Biochemist: The target is a tryptophan-rich protein (DUF2389) from Photobacterium, possibly one domain of it: MANPVNPKALLHSKWTKVVVDNKEKHFEIVTVLFNDNQQVEKCVIQAVMTNRLYDIKWQDLKDDQSWLIGWN

The starting minibinder is: MSEKKKIIKKLKKEAKKLIKELEEMLKGPGLSKRFRKMKKKKLTNMKSILKIAEKADGEEYRGFLEEAIEYLKDQIEEIEKALQ

Folding the sequences together gives this model.
């Protein structure tokens, strides 16, 4: 199954990591930048508890084996 | 008291215990000033997040408490290894 992800609605969205790494579970999208072709050029997710920032491919969020929508 | 509230109360108590333990370790000798400052800043941020999360619904708060407890255990273990 895949998560429904609209890149135009991605900024400030809340996410929970299914397989926890670095003891970081709850995340928020804090940056989404688009290029001149209206494609996502940069997507930054922030671990809420640590403030660590990660550059990701926004399409990774579609994988419901990796990510849950919302804070669970 | 509901079962959900009992679980949250238990998790809060455990988190408080681990926070105290971490704070005491950071006061002790054997760690650089830069390392202490970094760990202290992360701890302050986590406390702030938990205070905000306490106002959320119980399932969300429980999730943040569980995340915090695992993070704290990892940080204590890391400091213990650094002091060996």

How does it sit?

Structural biologist: All structures and binding effects here are computed, not measured. The binder's second helix sets Met46, Ile49 and Leu50 against target Met49, while Asn45 hydrogen-bonds to that residue's backbone. On its third helix, Phe64 touches target His26, Val48, Met49 and Trp71, and Glu67 hydrogen-bonds to target Lys25 and His26.

Biochemist: Would changing glycine 63 to serine and tyrosine 71 to valine give me a better binder?

Structural biologist: Yes, a far better one is predicted, and it becomes the working design. Gly63 hardly reaches the target, whereas serine hydrogen-bonds to target Lys25, His26 and the Asn72 backbone. Binder Val71 keeps tyrosine's contacts with target Lys23 and Thr50, and binder Asp74 gains a salt bridge to Lys23. The new polar bonds plausibly help, though neither substitution is tested alone.

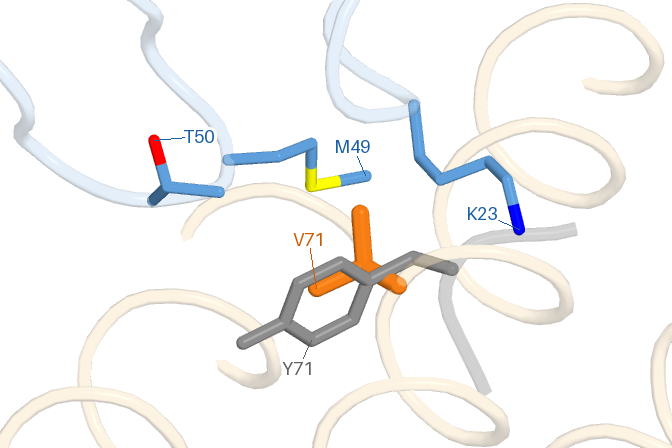
Tyrosine 71 to valine beside target Lys23, Met49 and Thr50, with the old side chain gray, the new orange and target residues blue. Only one of the repeated predictions is pictured each time, with dashes for its possible hydrogen bonds; only those that persist from model to model count as bonds in the text.

Biochemist: With glutamate 60 to glutamine, serine 63 to alanine, glutamate 67 to leucine and glutamate 70 to lysine, would binding strengthen?

Structural biologist: No, it is predicted to weaken greatly, with no reliable placement. Alanine and leucine cannot make the side-chain hydrogen bonds to target Lys25 and His26, and lysine reverses a charge paired with target Lys23. Any of these could contribute.

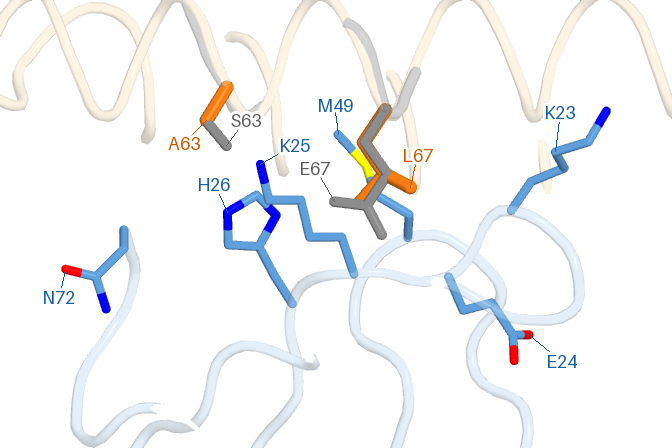
Glutamate 67 to leucine and serine 63 to alanine, overlaid on the earlier pose near target Lys25, His26 and Asn72.

Biochemist: Is the mutant with lysine 42 to arginine and methionine 46 to tryptophan worse than the working design?

Structural biologist: Yes, far worse in the prediction. Arg42 only grazes target Thr50. Trp46 makes more contact with target Met49 than methionine does, but binder Asn45 loses its hydrogen bonds to target Val48 and Asn51. The bulky ring may displace the second helix.

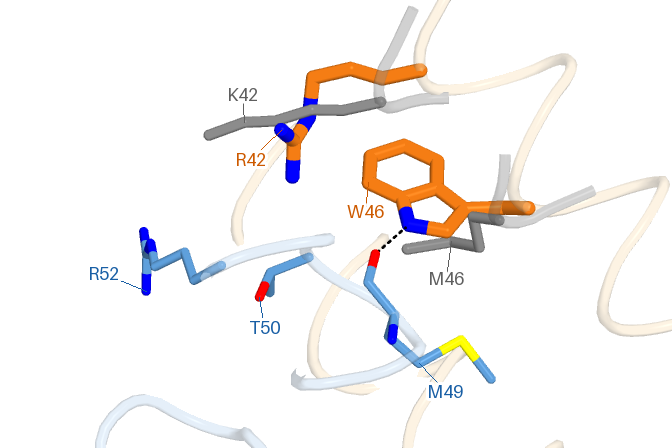
Lysine 42 to arginine and methionine 46 to tryptophan, with target Met49, Thr50 and Arg52.

Biochemist: Does glutamate 60 to valine compromise binding?

Structural biologist: No, it is a predicted improvement, and it is kept. Early in the third helix, glutamate rests against target Trp71, while valine touches both Trp71 and Asn72. A nonpolar side chain probably suits that aromatic surface better than a charged one.

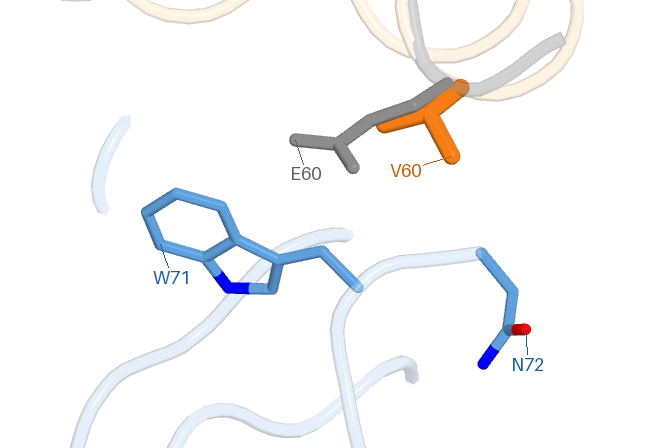
Glutamate 60 to valine, with target Trp71 and Asn72.

Biochemist: Suppose I introduce phenylalanine 64 to glutamate, glutamate 67 to asparagine, glutamate 70 to alanine and valine 71 to threonine. What happens?

Structural biologist: Predicted binding falls sharply, and the binder's position becomes uncertain. A charge replaces the ring lying against target His26, Met49 and Trp71, and asparagine may be too short for Glu67's hydrogen bonds. The four effects cannot be separated.

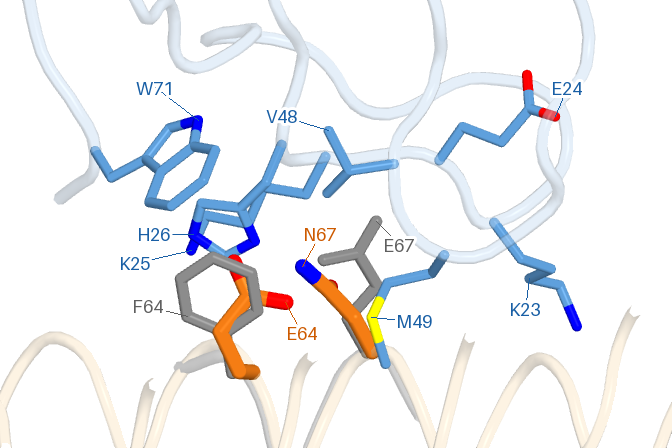
Glutamate 67 to asparagine and phenylalanine 64 to glutamate, overlaid on the earlier pose near target Lys25, His26, Met49 and Trp71.

Biochemist: Could alanine 68 to glutamate cost the binder some grip?

Structural biologist: Yes, the modelled grip loosens drastically, leaving no convincing complex. Ala68, on the third helix, just brushes target Met49. A longer, charged side chain probably fits poorly beside that nonpolar residue.

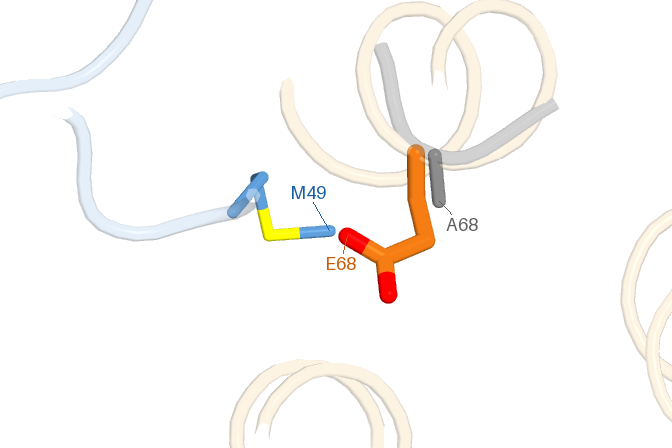
Alanine 68 to glutamate, overlaid on the earlier pose beside target Met49.

Biochemist: Would ordering glutamate 67 to phenylalanine with glutamate 70 to isoleucine get me a better binder?

Structural biologist: No, a far worse one is expected, with no dependable docking. Neither nonpolar replacement can reproduce the hydrogen bonds to target Lys25 and His26 or the salt bridge to Lys23, which may explain it.

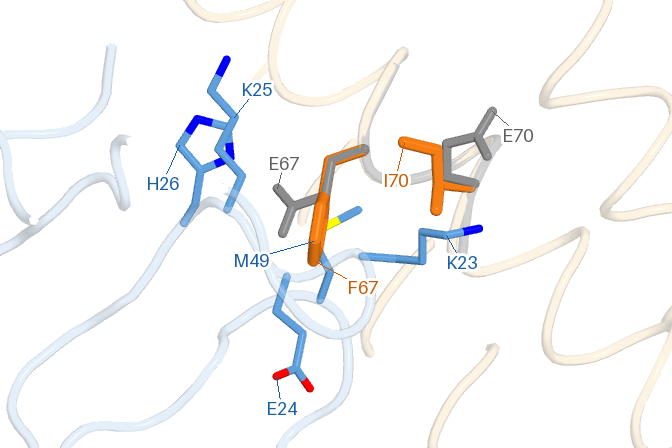
Glutamate 67 to phenylalanine and glutamate 70 to isoleucine, overlaid on the earlier pose near target Lys23, Lys25 and His26.

Biochemist: If the binder carried methionine 46 to serine, would it bind more strongly?

Structural biologist: No, computed binding stays about the same, so methionine remains. Serine gives up most contact with target Met49, as do binder Leu50 and Phe64. New contacts to Met49 from binder Asn45 and Ala68 may compensate.

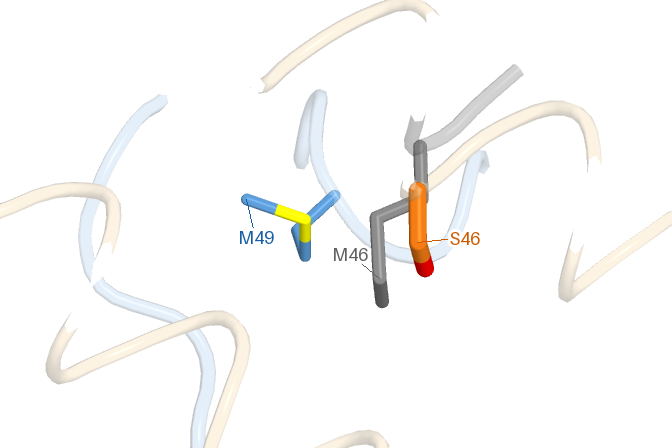
Methionine 46 to serine, with target Met49.

Biochemist: Is the mutant with lysine 42 to methionine and glutamate 70 to methionine a worse binder?

Structural biologist: No, it is predicted to be comparable, and is not adopted. Met42 rests more fully on target Thr50 than lysine does. Met70 still touches target Lys23 without the salt bridge, suggesting that bridge is dispensable.

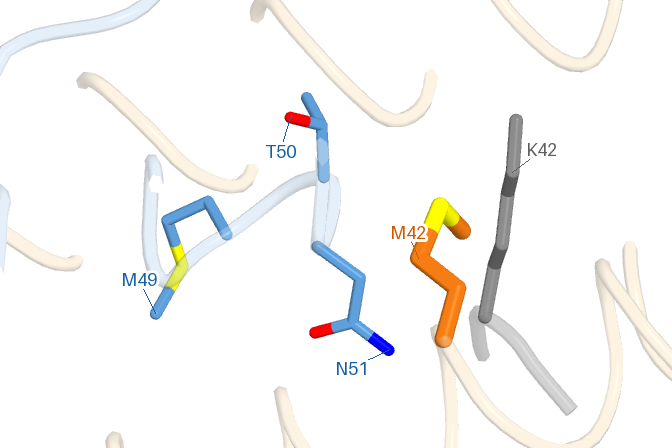
Lysine 42 to methionine, with target Met49, Thr50 and Asn51.

Biochemist: Do lysine 42 to aspartate, isoleucine 49 to valine, lysine 55 to glycine and alanine 68 to glycine compromise binding?

Structural biologist: No, predicted binding improves, and all four enter the working design. Val49 keeps isoleucine's contacts with target Val48 and Met49, Gly68 still only skims Met49, and Asp42 and Gly55 make no lasting contact. Binder Asn45 gains a hydrogen bond to the Met49 backbone, and binder Val71 now touches that residue. Smaller side chains may let the helices settle around it, but the credit belongs to the group.

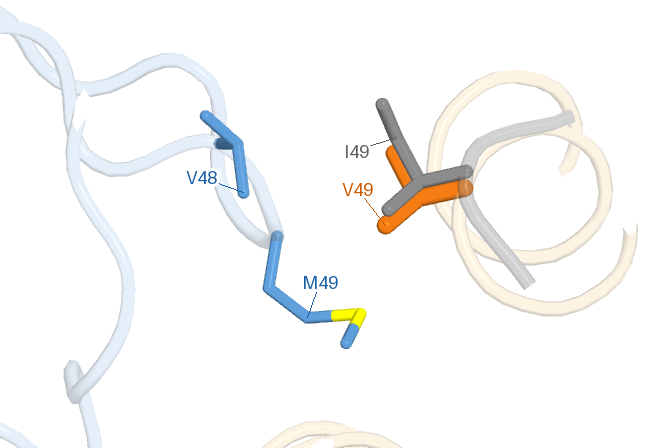
Isoleucine 49 to valine, with target Val48 and Met49.

Biochemist: What happens if I introduce glutamate 67 to lysine?

Structural biologist: Computed binding drops steeply, with no trustworthy arrangement. Glutamate hydrogen-bonds to the backbone of target Lys25 and His26 and to the His26 side chain. Lysine cannot accept such bonds and brings positive charge near Lys25, so this lone substitution suggests Glu67 is an anchor.

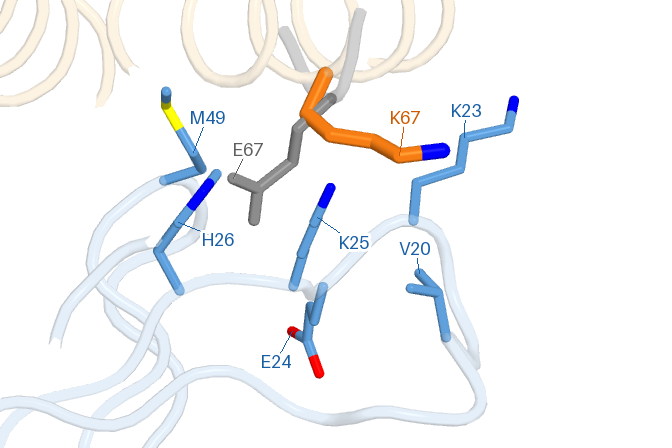
Glutamate 67 to lysine, with target Glu24, Lys25, His26 and Met49.

Biochemist: Could valine 49 to isoleucine, alanine 56 to isoleucine, glutamate 67 to tyrosine and glycine 68 to alanine loosen the grip?

Structural biologist: Yes, the predicted grip loosens. Ile49 and loop residue Ile56 reach target Trp71, and Ala68 meets target Met49. But Tyr67 lies against target Val20, Lys23 and Lys25 without glutamate's hydrogen bonds, and binder Asn45 loses both its bonds to the target backbone. The added packing apparently cannot repay those losses.

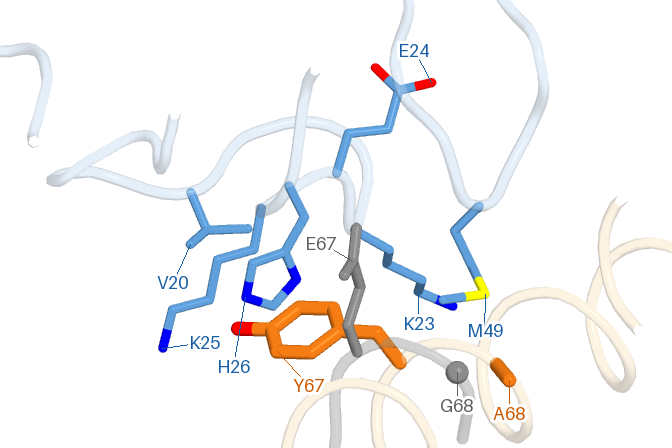
Glutamate 67 to tyrosine and glycine 68 to alanine, with target Val20, Lys23, Lys25 and Met49.

Biochemist: Would phenylalanine 64 to leucine with glutamate 70 to proline make a better binder?

Structural biologist: No, an equivalent one is predicted, so the working design stands. Leucine keeps the ring's contacts with target His26, Met49 and Trp71, though not Val48. Proline gives up the salt bridge to target Lys23, while binder Asp42 gains a hydrogen bond to target Asn51, perhaps offsetting the losses.

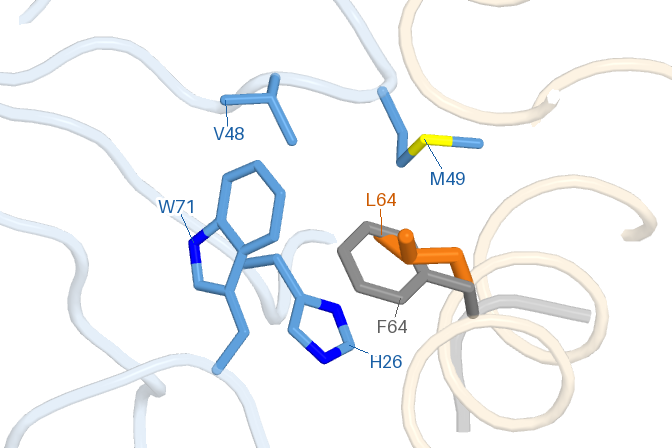
Phenylalanine 64 to leucine, with target His26, Val48, Met49 and Trp71.

Biochemist: With leucine 50 to methionine, would binding get stronger?

Structural biologist: No, modelled binding stays about level, and leucine is retained. Both side chains lean on target Met49 from the second helix, and their similar size and greasiness probably make them interchangeable.

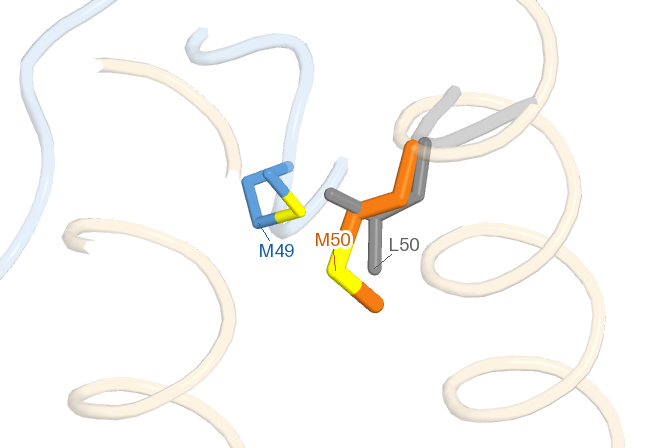
Leucine 50 to methionine, with target Met49.

Biochemist: Is the asparagine 45 to histidine mutant worse than the working design?

Structural biologist: No, their predicted binding is comparable, and asparagine stays. It hydrogen-bonds to the backbone of target Val48 and Met49. Histidine keeps the Val48 bond and exchanges the other for one to target Asn51, apparently an even trade.

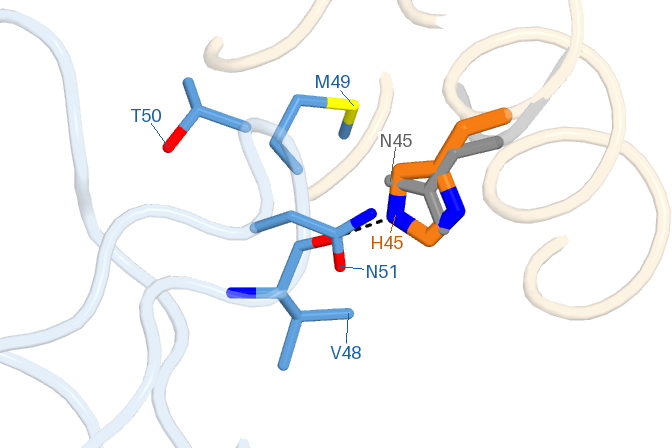
Asparagine 45 to histidine, with target Val48, Met49 and Asn51.

Biochemist: Do methionine 46 to glutamine, phenylalanine 64 to leucine, valine 71 to alanine and aspartate 74 to phenylalanine compromise binding?

Structural biologist: Yes, predicted binding is weaker. Gln46 adds a hydrogen bond to the backbone of target Met49, but Leu64 loses target Val48 and Met49, Ala71 loses target Lys23 and Thr50, and Phe74 forfeits the Lys23 salt bridge. Binder Ser63 also sheds hydrogen bonds, so the damage may be cumulative.

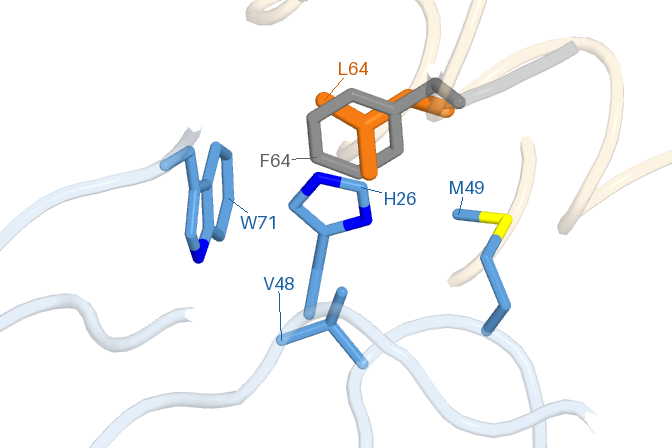
Phenylalanine 64 to leucine in this mutant, with target His26, Val48, Met49 and Trp71.

Biochemist: Which design comes out best?

Structural biologist: The working design carrying Asp42, Val49, Gly55, Val60, Ser63, Gly68 and Val71. Its interface is confidently modelled, and it is predicted to bind far better than the start: MSEKKKIIKKLKKEAKKLIKELEEMLKGPGLSKRFRKMKKKDLTNMKSVLKIAEGADGEVYRSFLEEGIEVLKDQIEEIEKALQ

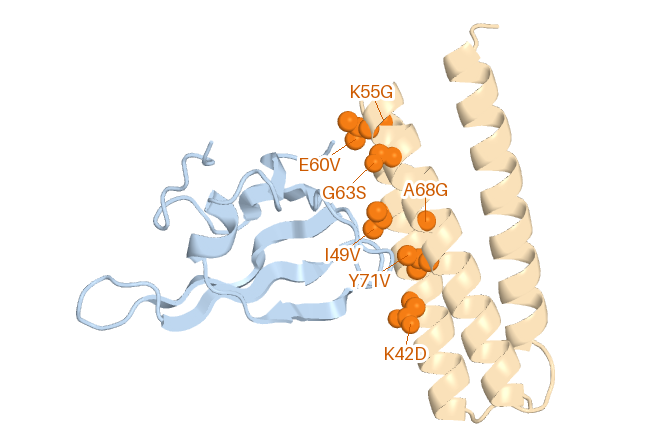
The final complex, with the target pale blue, the binder pale orange and side chains that differ from the start as orange spheres.

Biochemist: So what does this target want from a binder?

Structural biologist: The predictions favor hydrogen bonds to target Lys25 and His26, from glutamate at binder position 67 and probably serine at 63. They favor nonpolar side chains at binder positions 49, 50, 64 and 71 around target Met49, and valine at 60 against target Trp71. Binder position 45 suits asparagine or histidine bonding to the target backbone, and aspartate at 74 pairs with target Lys23, while 42 and 70 look more forgiving. They argue for keeping binder position 68 tiny, and against replacing Glu67. Less certainly, since those substitutions come with others, they disfavor a charge at 64 or a bulky ring at 46.